# Shaping a nanobody against a GNAT acetyltransferase

The target is a GNAT family acetyltransferase from Bacillaceae, possibly one domain of the full protein. The site spans a helical stretch, several strands and the neighboring loops.

Target sequence: MEVKSARLKLFPVTLDLAQTLMKNSLAFYYKFQLPWNKNWPHDGLRALLPMYAERLENNPEELGFGPWVIIDLEEEHVIGDIGFKGLPDEDGNIEVGYHIVASERNFGFASEAVDALCQWAFRQENVKGIEAQCDKGNIPSQKVLINNGFNHTGRSQDILVFKKDKTPKDHKQNTFHEGI

Starting nanobody sequence: EVQLVESGGGLVQPGGSLRLSCAASGFSISDYGMSWVRQAPGKGLEWIGRISSGGSTEYNPSLKSLVTISRDNSKNTLYLQMNSLRAEDTATYYCARSRDTLRKDSLFYWWLDYWGQGTTVTVSS

Numbering is sequential along each chain and follows no antibody scheme. The nanobody's CDR3 makes most of the contacts, its framework rests against target D43, A47 and M51, and CDR1 reaches the target loop carrying Q157 and D158.

Each trial mutates the parent sequence, meaning the best design so far. The structures and binding effects, however plausible, are computed rather than measured.

## Trial 1: D105→Y

The CDR3 mutation D105→Y leaves predicted affinity about the same. Aspartate forms a salt bridge with target R55, whereas tyrosine only grazes target K85. The bridge appears dispensable, but the mutation brings no advantage and is not kept.

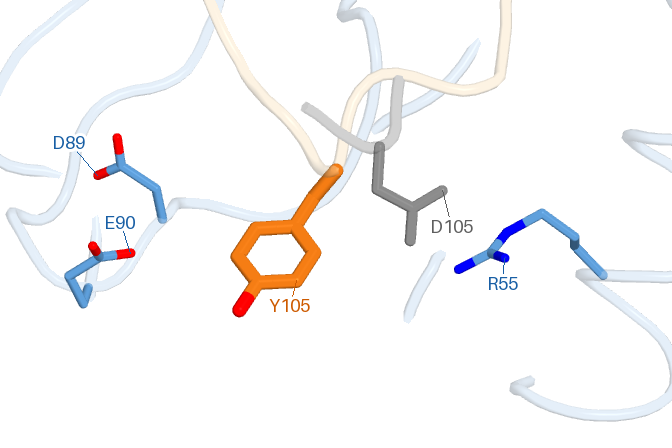
D105→Y is shown with the old side chain in gray, the new one in orange, and target R55, D89 and E90 in blue. The close-ups each come from a single predicted structure, whose polar contacts are dashed; the text goes by what most predictions agree on, which may be fewer bonds.

## Trial 2: F108→E

With F108→E in CDR3, the variant matches the parent sequence in silico. Phenylalanine only brushes target K85, and glutamate finds no stable partner despite its complementary charge. There seems to be little contact to lose, and F108 stays.

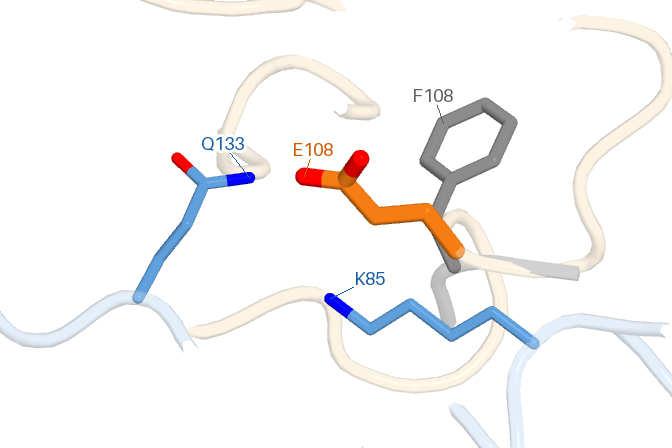
F108→E is shown beside target K85 and Q133.

## Trial 3: R103→M

R103→M, also in CDR3, makes the nanobody less likely to bind, by the model. Arginine hydrogen-bonds to the backbone of target L87 and N93, which a methionine side chain cannot do. Losing the charged donor may explain the result, although the variant cannot be placed reliably. R103 is retained.

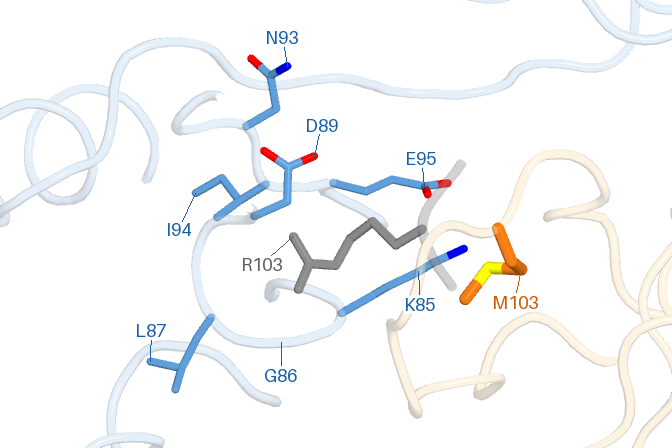
R103→M is shown among target residues including L87, D89 and N93.

## Trial 4: T101→V + S106→G

The CDR3 pair T101→V + S106→G decreases predicted affinity sharply. In the parent sequence, T101 hydrogen-bonds to target E95 and S106 rests against target K85. Valine lacks the hydroxyl, while glycine removes a side chain and may loosen the loop. No dependable pose emerges, and neither mutation can be blamed alone. Both are discarded.

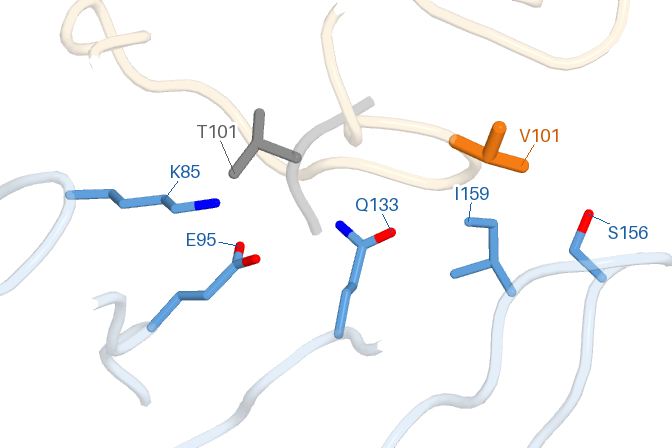
T101→V is shown with the variant laid onto the parent's pose, near target K85, E95 and Q133.

## Trial 5: Y109→I

Y109→I in CDR3 makes little difference in silico. Tyrosine lies against target H42, G44, L45, L48 and P67, while the smaller isoleucine merely skims target G44 and A47. Binder W110 gains contact with target L45 and L48, which may compensate. The parent sequence stands.

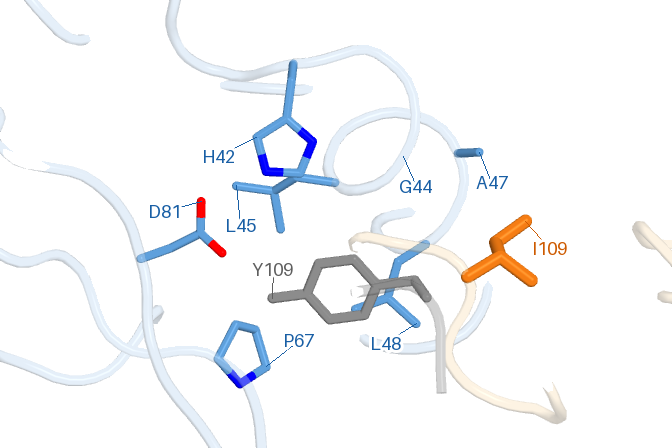
Y109→I is shown with target residues including H42, G44, L45 and L48.

## Trial 6: F108→W

After F108→W, the nanobody is about as likely to bind, by the model. The larger CDR3 ring makes fuller contact with target K85, while binder Y109 loses contact with target P67. Added aromatic surface yields no net benefit, so the mutation is dropped.

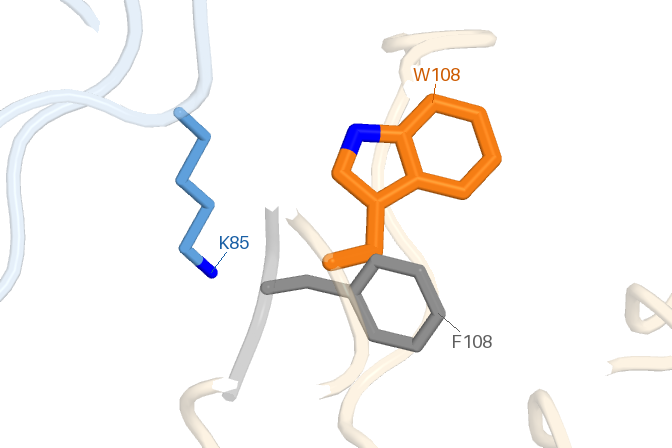
F108→W is shown next to target K85.

## Trial 7: L102→W

The CDR3 variant L102→W underperforms in silico. Leucine fits against E95, E131, Q133 and V161 on the target's strands, and its backbone hydrogen-bonds to that E95. Of these partners, tryptophan keeps only V161, suggesting that its rigid ring is too bulky for this surface. Leucine remains.

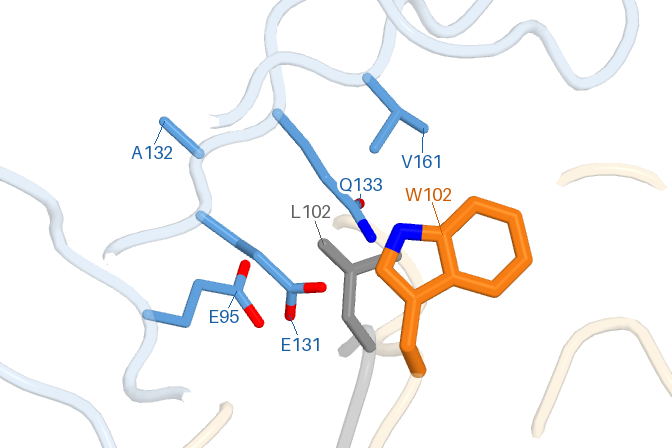
L102→W is shown against target E95, E131, Q133 and V161.

## Trial 8: D31→S

Predicted affinity increases with D31→S in CDR1. Aspartate hydrogen-bonds to target Q157 but holds a negative charge close to target D158. Serine preserves the hydrogen bond and settles against Q157 without that charge, so relief of repulsion is a likely explanation. Neighboring binder Y32 also gains contact with target I159. The variant becomes the parent sequence.

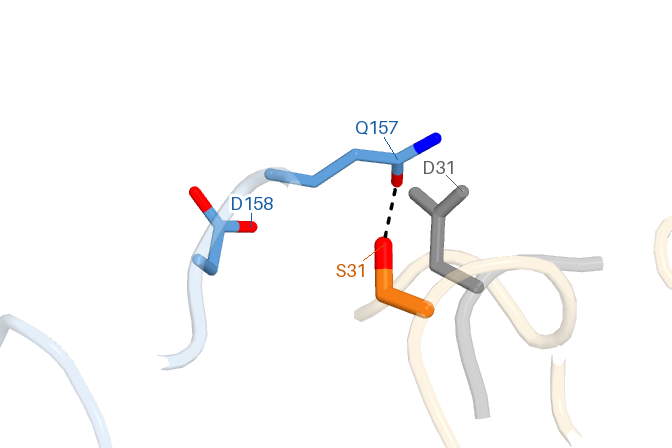
D31→S is shown beside target Q157 and D158.

## Trial 9: Y32→F

Y32→F, at the next CDR1 position, decreases predicted affinity. Tyrosine contacts target I159 and hydrogen-bonds to target D135. Phenylalanine touches both but lacks the hydroxyl, which suggests that the target carboxylate favors a polar partner here. The mutation is not kept.

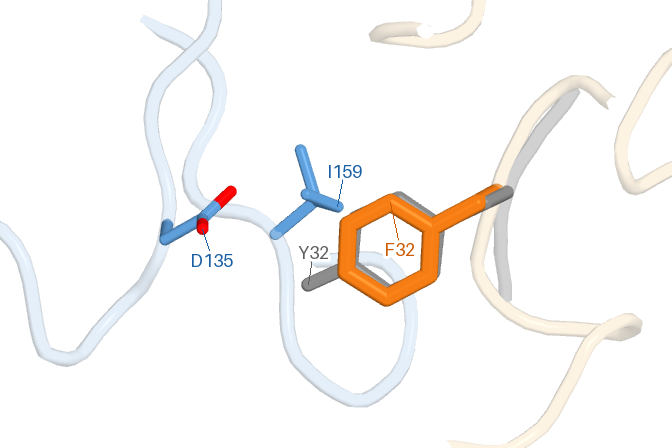
Y32→F is shown with target D135 and I159.

## Trial 10: Y32→K

With Y32→K, the nanobody is far less likely to bind, by the model. Lysine might in principle pair with target D135, but it gives up the ring that lies against target I159. Without a trustworthy pose, the cause remains uncertain. Positive charge alone is apparently insufficient, and tyrosine stays.

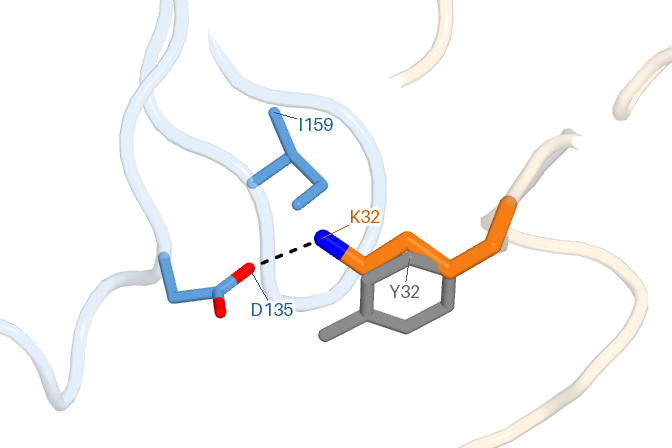
Y32→K is shown near target D135 and I159.

## Trial 11: S30→R

S30→R in CDR1 performs on a par with the parent sequence in silico. Both side chains only graze target Q157, consistent with a peripheral position. Binder S31 gains a hydrogen bond to target D158, and binder D105 a salt bridge to target R55, without evident benefit. S30 is retained.

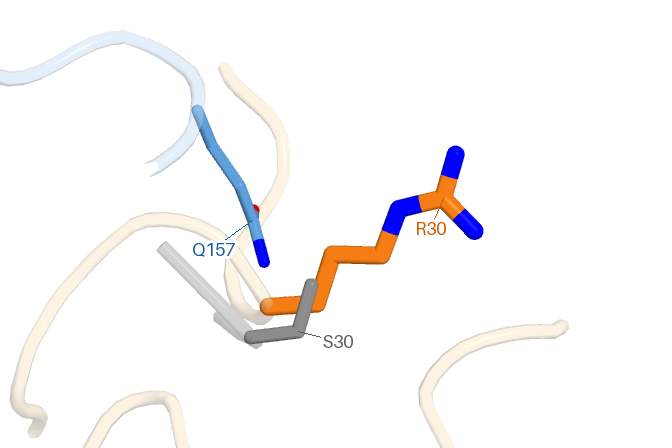
S30→R is shown beside target Q157.

## Trial 12: D100→Q + S106→Q

Together, the CDR3 mutations D100→Q + S106→Q decrease predicted affinity. Q100 keeps the backbone hydrogen bond to target Q133 and adds a bond to target S156. Q106 contacts target K85 more fully than serine and bonds to target E95. However, binder T101 loses its own bond to E95, and binder W110 and W111 lose contact with target G66 and G97, respectively. The longer side chains may disturb the loop's fit, though their effects cannot be separated. Neither is kept.

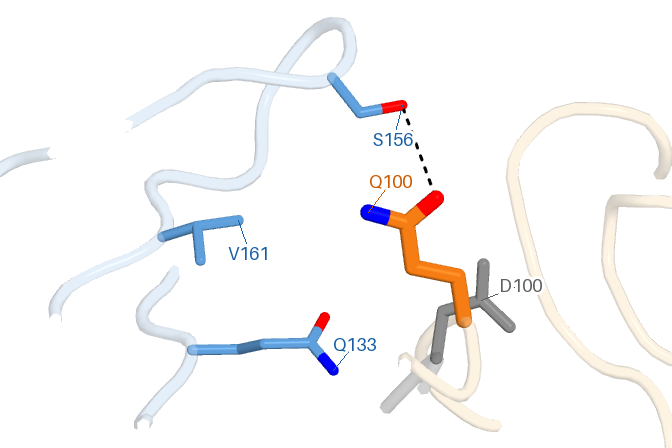
D100→Q is shown with target Q133, S156 and V161.

## Trial 13: Y32→R + R99→F

The combination Y32→R + R99→F, spanning CDR1 and CDR3, outperforms the parent sequence in silico. R32 replaces tyrosine's hydrogen bond with salt bridges to target D135 and D158, while still contacting target I159. F99 lies against target Q133, C134, D135 and I159, in a region that arginine only brushed.

Arginine's flat, branched tip may combine packing and charge pairing at position 32 better than lysine does. Lysine was tested alongside R99, however, so this trial credits only the pair. Both mutations are carried forward.

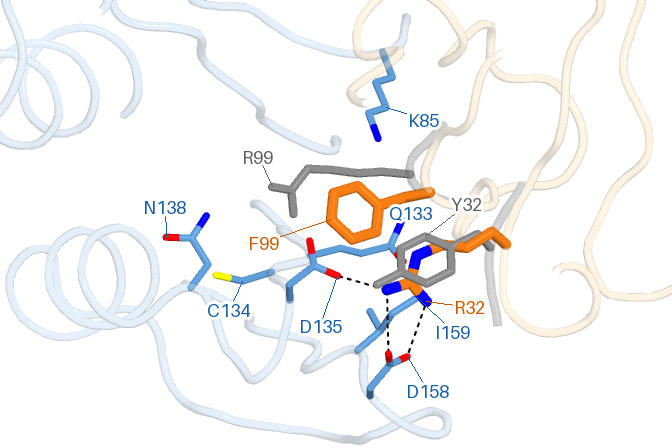
Y32→R + R99→F is shown among target residues including Q133, D135, D158 and I159.

## Trial 14: R103→K

Predicted affinity holds roughly steady with R103→K in CDR3. Arginine here hydrogen-bonds to the backbone of target K85 and L87, whereas lysine rests against target I94. Given the methionine result, positive charge may matter more than those particular bonds. The parent sequence keeps arginine.

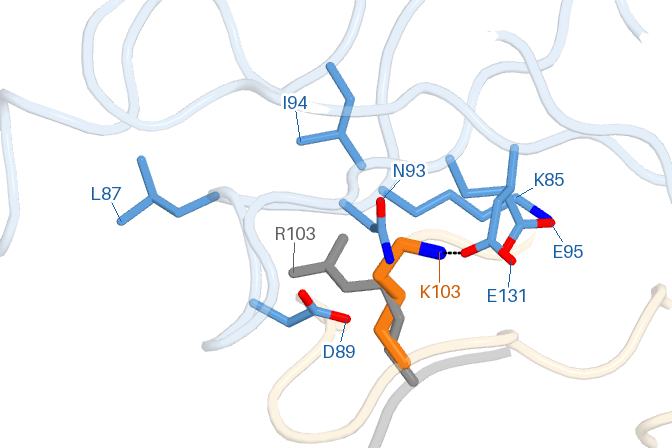
R103→K is shown with target residues including K85, L87, D89 and I94.

## Trial 15: F108→P

F108→P in CDR3 makes the nanobody far more likely to bind, by the model. Phenylalanine contacts target K85 in this parent sequence, but proline instead meets the hydrophobic helical residues L48 and M51 of the target. Binder L107 also gains packing against target Y52 and K85, plus a backbone-to-backbone hydrogen bond with the latter. Proline restricts the backbone and may favor a well-fitting loop shape, which glutamate and tryptophan, tested in an earlier background, would not enforce. The mutation is adopted.

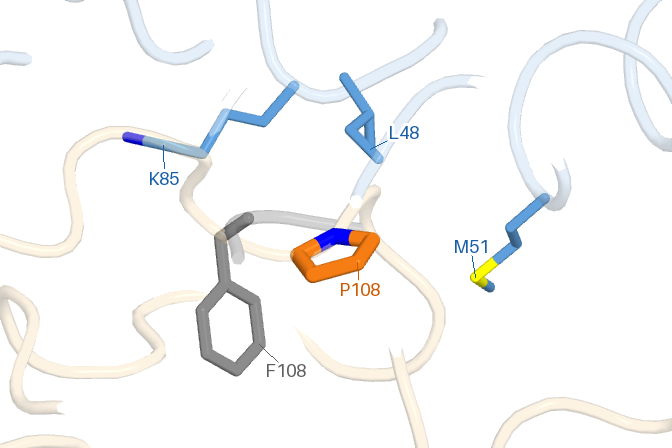
F108→P is shown with target L48, M51 and K85.

## Trial 16: F99→R

The CDR3 reversion F99→R underperforms in silico. Arginine forms a salt bridge with target D135 and bonds to the backbone of target Q133, but loses phenylalanine's packing against target C134 and I159. Binder R32 also loses its bridge to target D158, perhaps because two arginines compete for one acidic patch. This single mutation supports a contribution from F99 itself, which is retained.

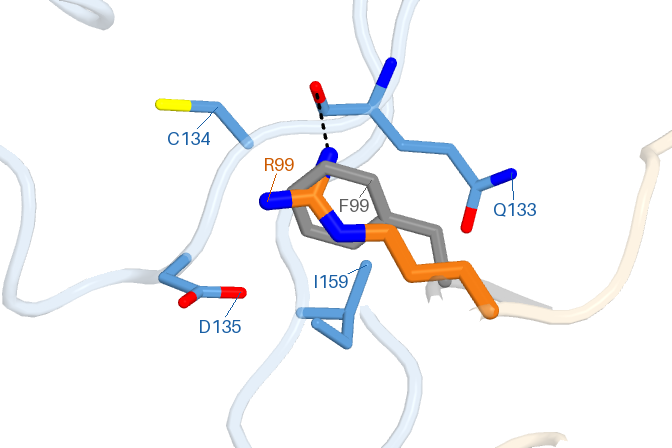
F99→R is shown against target Q133, C134, D135 and I159.

## The resulting design

The best design overall comes from trial 15 and carries D31→S + Y32→R + R99→F + F108→P. It far outperforms the starting nanobody in silico, and its interface is predicted with confidence.

Final sequence: EVQLVESGGGLVQPGGSLRLSCAASGFSISSRGMSWVRQAPGKGLEWIGRISSGGSTEYNPSLKSLVTISRDNSKNTLYLQMNSLRAEDTATYYCARSFDTLRKDSLPYWWLDYWGQGTTVTVSS

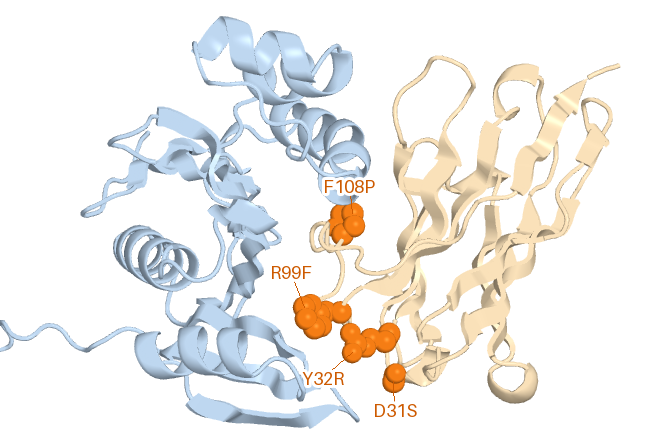
The whole complex is shown with the target in pale blue, the nanobody in pale orange and the mutated side chains as orange spheres.

## What this target wants from a binder

Around target D135, D158 and I159, the predictions favor a small, neutral polar residue at binder position 31, with arginine at 32 accompanied by phenylalanine at 99. Against the target's helical stretch, they favor proline at binder position 108, next to L107. Leucine suits binder position 102, and either arginine or lysine serves at 103.

Binder W110 and W111 supply broad aromatic contact with the target's strands, while framework V37, L45 and W47 cover target A47. These positions carry much of the modelled interface, although no trial tests them.

The predictions argue against aspartate at binder position 31, phenylalanine or lysine at 32, arginine at 99 alongside R32, tryptophan at 102 and methionine at 103. They also disfavor T101→V + S106→G and D100→Q + S106→Q as pairs. Overall, they favor complementary charge combined with close packing, since an extra hydrogen bond or salt bridge does not by itself ensure higher predicted affinity.